# Mutating a minibinder against a bacterial DUF5615 protein

The site on this bacterial DUF5615 domain-containing protein poses a mixed chemical problem. A helix lies beside a pair of strands, presenting greasy side chains among charged ones and backbone polar groups. A binder has to cover the nonpolar patches without stripping water from polar atoms it cannot pair with.

The target sequence: MELKFIADVHISPLTVEGLKKSGYNIIRVTDKLSAASSDNEIIQLAYQEQAVIITQDLDFSAIIAQSGLNGPSVVSLRVAHAKPDMITRLLTTVLPLVEVELTEGAIVSIDETEYRIRKLPVKEKSKGIL

The starting 83-residue minibinder: QSLEEALREFSERVRKIIKDEGNDFDEFEVRSRLTVQGALYASVIDSEETIEEFVEENSDIFDKYPKIKEVFREVMKYILKNR

A model of the two together, with the target as the first chain:
């Protein structure tokens, strides 16, 4: 199944175009929603579209992690001062490696050092019996 | 062969080495770190000298897994020859 992506406003248009040229099904959030749209509105759109959110904003990951939901999946970028073509390279390298997890529901975090996968729904610590 | 394909191939070879010599936790940690570092710094790895600088800067990993060090050198030299 082919993944669909929604890039938030902080993702460079050059990165979005680079991903489109690489064959990814991706739109910018402003293609469907106003730039003033709330994080919850963007999450609702991604849920309805069965799309993966690509963002530099930690709030999407936090909202989805706390919600107990199985989706939408999130790719969270914490890579400071990278040029758009470097971000495109990073995404085209990492996304195929985590495609199954993004399809099943996951938060994939990418920083300057590594990527990490946190499967959805995010589970609270056990509160009891053991 | 594109740089992205080479970095993914490197990632798969790392997985196999650590599966044979280490554990799944080390496999993921090492693989994800080297994949991200490779993707971010590929344009600065432009000679055999810069390959060795990267190896030295990541000696904590490469000293623990010398086979991964050799695979990294092999892959990066191959990319340099095919530019």
């Amino acid at each position: 199944m082919e993944l669909k992506f929604i890039a938030d406003v902080h993702i460079s248009p050059l990165t979005v175009e680079g991903l489109k040229k690489s064959g990814y099904n991706i739109i910018r959030v402003t293609d469907k929603l106003s730039a003033a749209s709330s994080d919850n509105e963007i999450i609702q759109l991604a849920y309805q579209e069965q799309a993966v959110i690509i963002t530099q904003d930690l709030d999407f990951s936090a909202i989805i992690a706390q919600s107990g939901l199985n989706g939408p999946s999130v790719v969270s970028l914490r890579v400071a001062h990278a040029k758009p073509d470097m971000i495109t390279r990073l995404l085209t390298t990492v996304l195929p490696l985590v495609e199954v997890e993004l399809t099943e529901g996951a938060i994939v975090s990418i920083d300057e050092t590594e990527y990490r996968i946190r499967k959805l729904p995010v589970k609270e610590k056990s509160k009891g019996i053991l | 062969q594109s740089l992205e394909e080479a970095l993914r191939e490197f990632s798969e070879r790392v997985r196999k080495i650590i599966k044979d010599e280490g554990n799944d936790f080390d496999e993921f940690e090492v693989r994800s770190r080297l994949t991200v570092q490779g993707a971010l710094y590929a344009s600065v790895i432009d000679s055999e000298e810069t390959i060795e600088e990267f190896v030295e800067e990541n000696s904590d990993i490469f000293d623990k897994y010398p086979k991964i060090k050799e695979v990294f050198r092999e892959v990066m030299k191959y990319i340099l020859k095919n530019r």

Every structure and every change in binding described here comes from computation, with nothing measured. Mutations are always in the binder, and each step is compared with the baseline, the best design so far. The starting design has no reliable placement on the target, so its residues have no contacts we can trust.

## Step 1: E4D/S32D

E4 in helix 1 is shortened, and S32 in helix 2 gains a negative charge. Neither has a known partner. The pair is predicted to weaken binding, and with the complex still unresolved there is no structural explanation. The start remains the baseline.

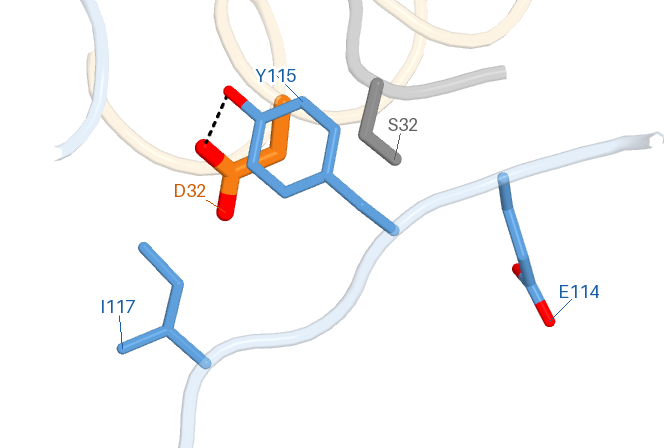
S32D near target E114, Y115 and I117, with the old side chain gray, the new one orange and target residues blue. Here and below, any dashes link polar atoms that lie close in one sampled model; some don't hold up in repeat predictions, and the text doesn't count them.

## Step 2: E29N/V36I

In helix 2, E29 loses its charge and V36 grows by a methyl group. Computed binding stays about the same. The binder still finds no definite position, and neither mutation is kept.

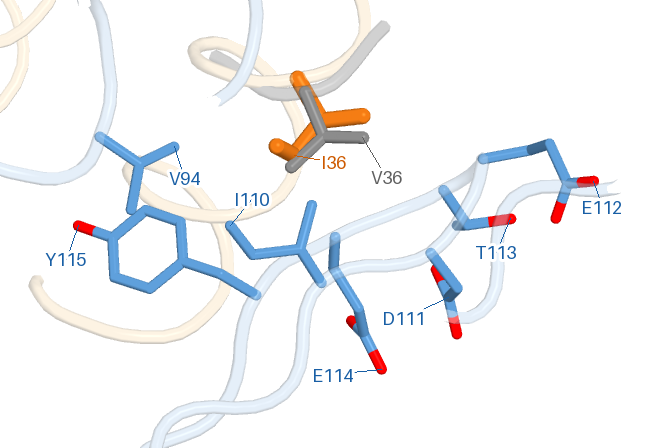
V36I with target V94 and the stretch from I110 to Y115.

## Step 3: L3V/Q37Y

L3, at the start of helix 1, becomes beta-branched, while Q37 in helix 2 becomes aromatic. Computed binding goes down, so both are dropped. Valine suits helices less well than leucine, but there is no dependable interface to interpret.

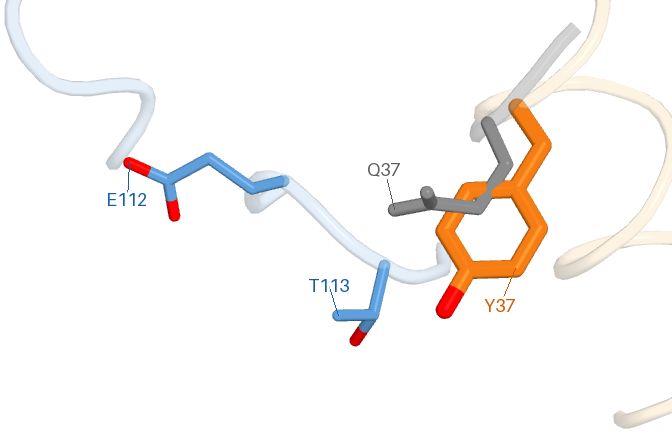
Q37Y beside target E112 and T113.

## Step 4: R8N/A39S

R8 in helix 1 and A39 in helix 2 both become small polar residues. The prediction is weaker binding, again without a settled pose, and the baseline stands. Both replacements have lower helix propensity, which could contribute.

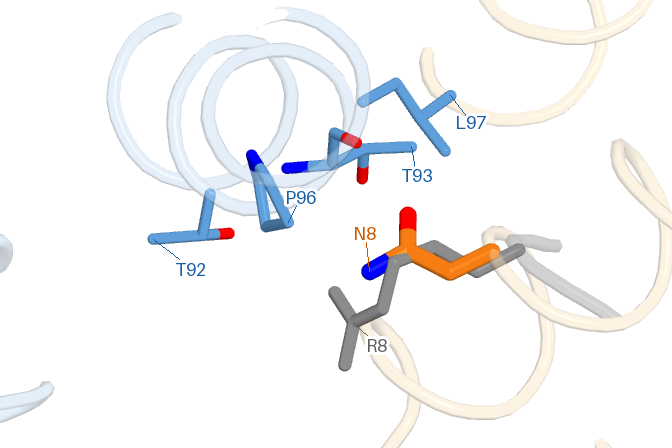
R8N with target T92, T93, P96 and L97.

## Step 5: E29D/V36S

This step shortens the acid at 29 and swaps the nonpolar V36 for serine. Predicted binding falls, and both are discarded. Position 36 may prefer a hydrophobic group, since the pair containing isoleucine was neutral, though the uncertain docking cannot confirm it.

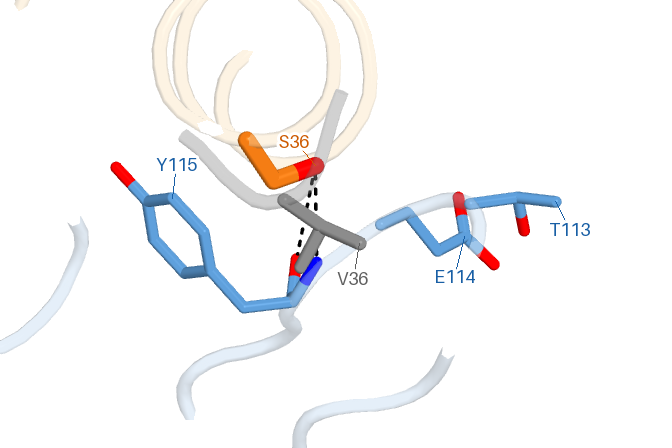
V36S near target T113, E114 and Y115, with the old binder superimposed on the new pose.

## Step 6: L7Q/R33K

L7 in helix 1 turns polar, and R33 in helix 2 trades one positive group for another. Together they are predicted to weaken binding and are not kept. Losing a leucine might loosen the fold, but no trustworthy contacts bear on this.

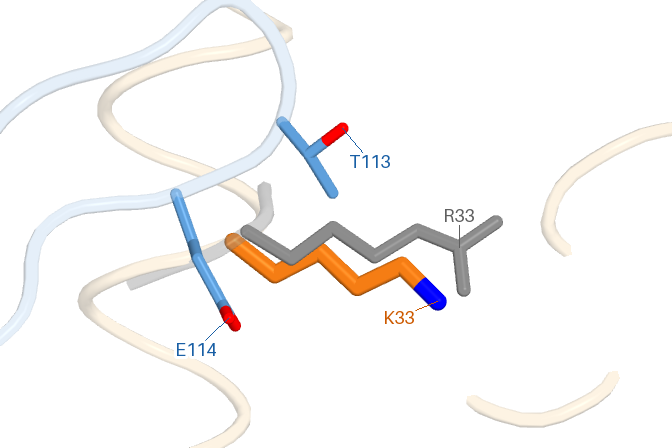
R33K beside target T113 and E114.

## Step 7: E4R/F28H

The charge at 4 is reversed, and F28 in helix 2 takes a smaller, more polar ring. Computed binding drops. The placement remains too uncertain to say why, and the starting design is still the baseline.

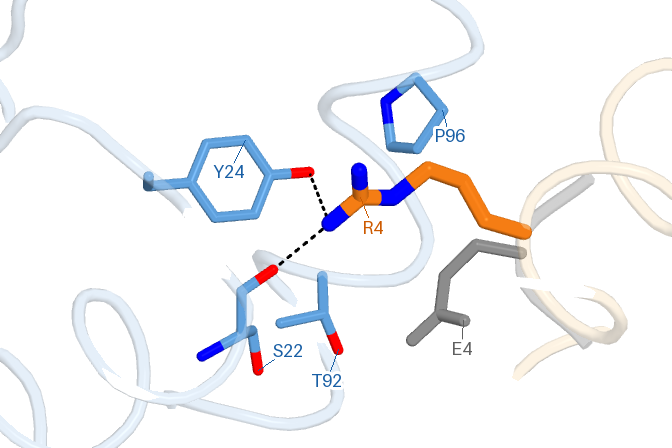
E4R with target S22, Y24, T92 and P96, the old binder superimposed on the new pose.

## Step 8: F28Q/S32G

F28 and S32, one turn apart on helix 2 and without assigned contacts, become glutamine and glycine. This pair is predicted to strengthen binding and becomes the baseline.

The binder now adopts a well-defined pose. Q28 lies against target Y115 and I117, and G32 makes a backbone-to-backbone hydrogen bond with Y115. Having no side chain probably lets the helix approach the strand closely enough for that bond, which serine or aspartate would hinder. The contributions of the two mutations cannot be separated, however.

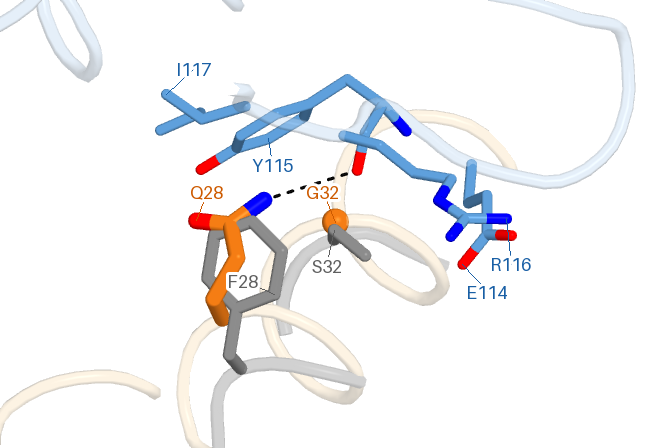
F28Q/S32G against target E114, Y115, R116 and I117.

## Step 9: R8I/A39L

In the baseline, R8 hydrogen-bonds to the backbone of target T92 and rests on T93 and P96, while A39 touches target R89. With both replaced by branched hydrocarbons, computed binding goes up, and the pair is carried forward.

I8 gives up the hydrogen bond but stays on T93 and P96, and L39 reaches L90 as well as R89. Binder L3 and E4 lose their packing against R89. Better nonpolar coverage of the target helix plausibly outweighs those losses, consistent with the poor showing of asparagine and serine at these positions.

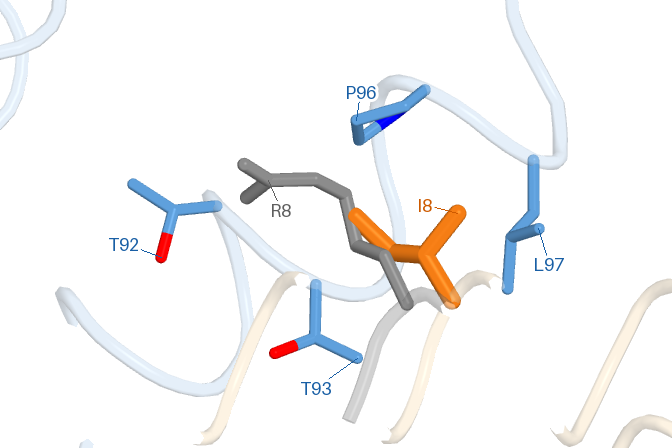
R8I with target T92, T93, P96 and L97.

## Step 10: E4P/L40I

E4 only grazes target R89, T92 and T93, and L40 in helix 2 lies on target M86 and E112. Proline and isoleucine here are predicted to strengthen binding greatly, giving a new baseline.

P4 settles onto T92 and T93, while I40 keeps E112 and leaves M86. Proline is well tolerated in a helix's first turn, and its compact ring may suit the threonine methyls better than a charged side chain does. The gain belongs to the pair, though, and I40 may share in it.

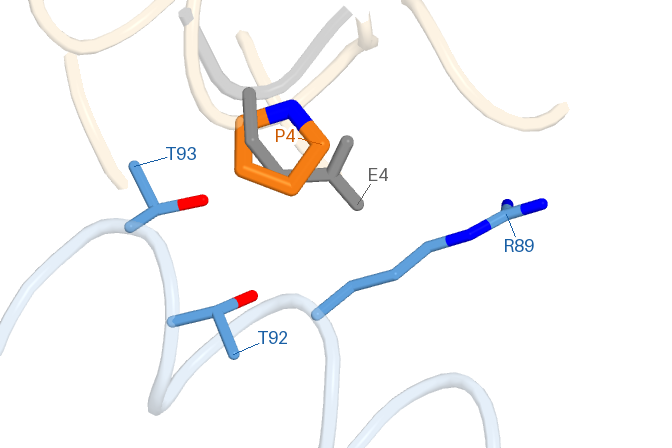
E4P beside target R89, T92 and T93.

## Step 11: S11A/G32S

S11 in helix 1 sits against target L97, and G32 holds the backbone hydrogen bond to target Y115. Alanine goes in at 11 and serine returns at 32. Computed binding falls sharply, so the baseline stays.

The defined pose is lost. Even a small side chain at 32 may push helix 2 off the strand, which fits step 8, although the missing hydroxyl at 11 could also matter.

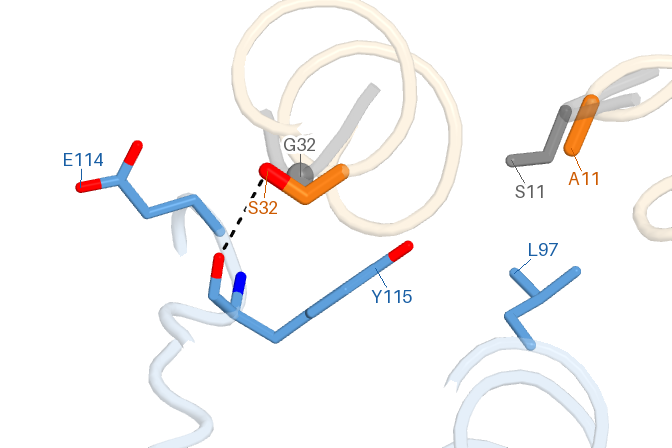
G32S and S11A with target L97, E114 and Y115.

## Step 12: M76F

M76, in helix 4, makes no persistent contact with the target. Phenylalanine alone is predicted to weaken binding greatly and is rejected.

F76 has no persistent contact either, yet binder S43 loses its hydrogen bond to target R89. The rigid ring may disturb the binder's internal packing and shift its binding face.

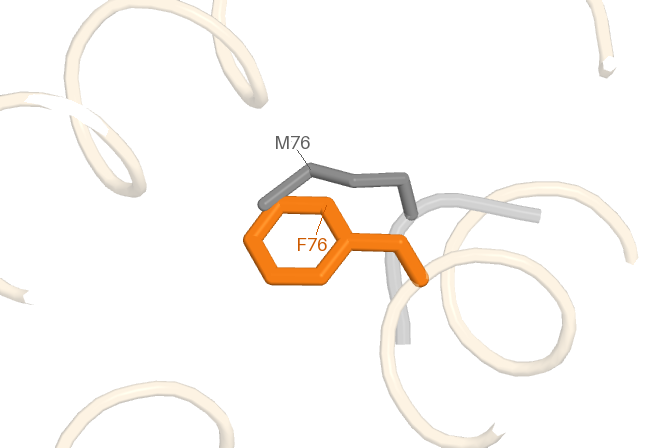
M76F, with no target residue near enough to draw.

## Step 13: E29F/L39Q

E29 has no regular partner on the target, whereas L39 covers target R89 and L90. The first becomes aromatic and the second polar. The result is a large drop in predicted binding, and neither is kept.

The binder no longer docks reliably. An amide against L90 is a plausible cause, given that serine at 39 was also in a losing pair, but F29 cannot be excluded.

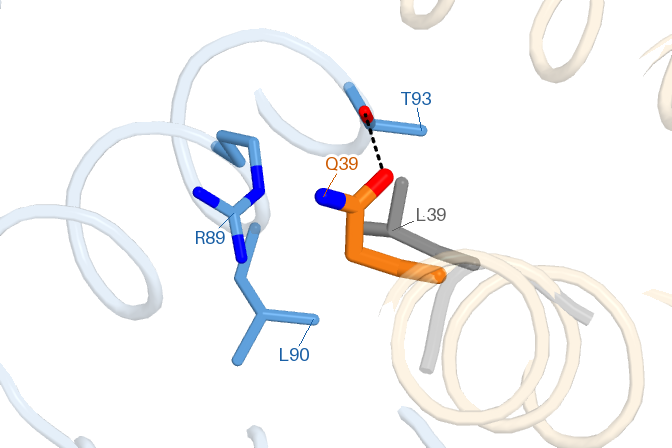
L39Q near target R89, L90 and T93.

## Step 14: F25R

F25, in helix 2, has no lasting contact with the target. Changing it to arginine raises computed binding, and R25 joins the baseline.

The arginine makes no lasting contact either, so the interface does not explain the gain. Long-range attraction to target acids or a change within the binder is possible.

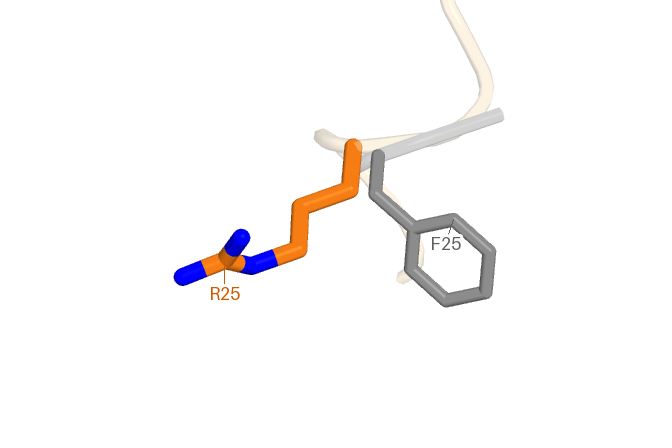
F25R, with no target residue within drawing range.

## Step 15: Q28E/Q37H

Both glutamines engage the target backbone. Q28 now hydrogen-bonds to that of Y115 while lying along R116 and I117, and Q37 bonds to and rests on T113. With glutamate and histidine, computed binding goes down steeply, and the glutamines stay.

No clear pose survives. Glutamate cannot donate a hydrogen bond as glutamine can, and histidine has a different reach. Rings at either position appeared in earlier losing designs, so the flexible amide may be what both spots need.

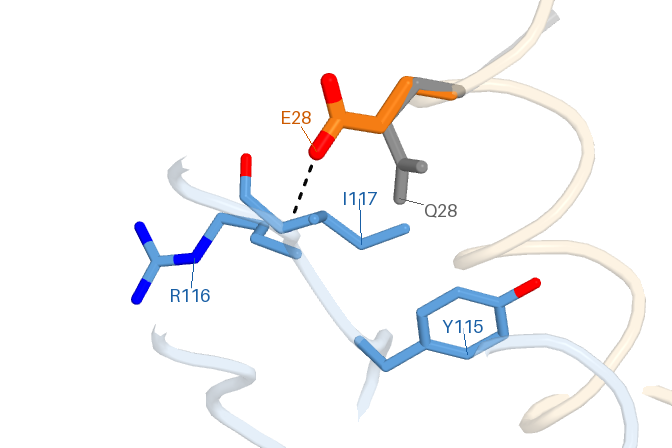
Q28E beside target Y115, R116 and I117.

## Step 16: P4D/R33A

P4 at this point covers target R89, T92 and T93, while R33 only brushes target T113 and E114. Aspartate and alanine are predicted to weaken binding greatly, leaving the baseline unchanged.

D4 hydrogen-bonds to both threonines, A33 remains marginal, and binder S43 loses its bond to R89. The new bonds probably fail to repay the cost of desolvating an acid and losing proline's packing, though removing R33 may also count.

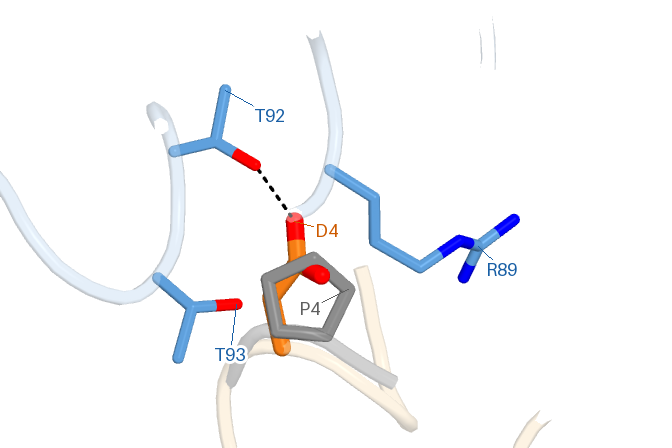
P4D with target R89, T92 and T93.

## Step 17: P4E/I8R

These mutations restore the starting residues where P4 meets target R89, T92 and T93, and I8 meets target T93, P96 and L97. Computed binding goes down, and the reversions are dropped.

E4 forms a salt bridge with R89 and touches T93, but leaves T92. R8 keeps the isoleucine's partners and regains its bond to the T92 backbone, while binder S43 lets go of R89. This surface seems to reward compact nonpolar groups over exposed polar pairings, in line with steps 9 and 10.

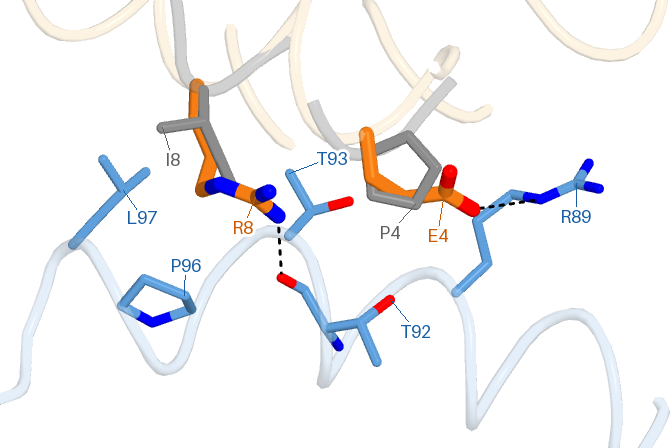
I8R and P4E with target R89, T92, T93, P96 and L97.

## Step 18: R31D/T35V

In helix 2, R31 skims target L97 and Y115, and T35 rests on Y115. Reversing the charge at 31 and swapping the hydroxyl at 35 for a methyl is predicted to weaken binding greatly. Neither is kept.

D31 hydrogen-bonds to Y115, and V35 moves onto L97. Binder R15 gains bonds to Y115 and the L97 backbone, and binder Q37 gains one to the E112 backbone. Meanwhile Q37 stops packing on T113, binder I40 leaves E112, and binder S43 loses R89. The binder appears to shift, gaining hydrogen bonds at the expense of its overall fit.

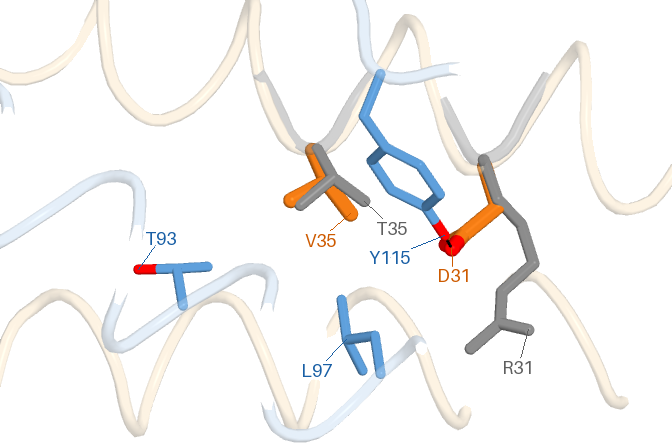
T35V and R31D with target T93, L97 and Y115.

## The best design

The best design is the one from step 14, carrying E4P/R8I/F25R/F28Q/S32G/A39L/L40I. It has a well-defined modelled interface and far stronger predicted binding than the start.

Its sequence: QSLPEALIEFSERVRKIIKDEGNDRDEQEVRGRLTVQGLIYASVIDSEETIEEFVEENSDIFDKYPKIKEVFREVMKYILKNR

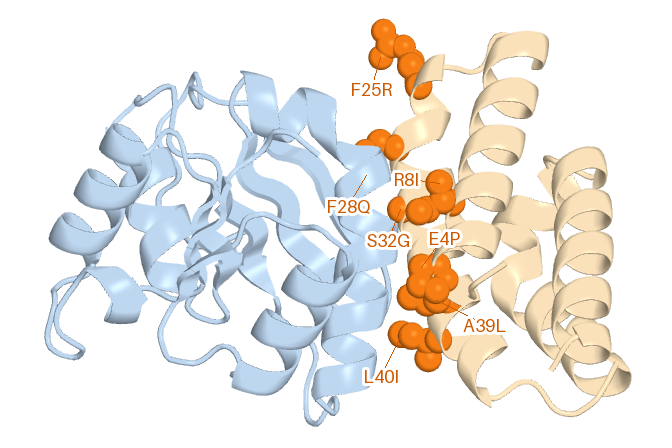
The whole final complex, target pale blue and binder pale orange, with side chains that differ from the start as orange spheres.

## What this target wants

Along the target helix, the predictions favor mostly nonpolar cover: binder P4 on R89, T92 and T93, I8 on T93, P96 and L97, and L39 on R89 and L90. Binder L3 adds packing on R89, S11 meets L97, and the small polar S43 hydrogen-bonds to R89.

Along the target's strand and adjoining loop, they favor a close approach to the backbone. That means glycine at binder position 32 and glutamines at 28 and 37, bonding to the main chain of Y115 and T113. Between and beside them, binder T35 rests on Y115, V36 spans E112 to Y115, and I40 covers E112.

The predictions disfavor a side chain at 32, charges at 4 and 8, polar residues at 39, and replacing the two glutamines or the R31/T35 pair, although all of this evidence comes from paired mutations. Away from the interface, single mutations favor arginine over phenylalanine at 25 and methionine over phenylalanine at 76. Added hydrogen bonds or salt bridges do not ensure better computed binding here when the existing fit is disturbed.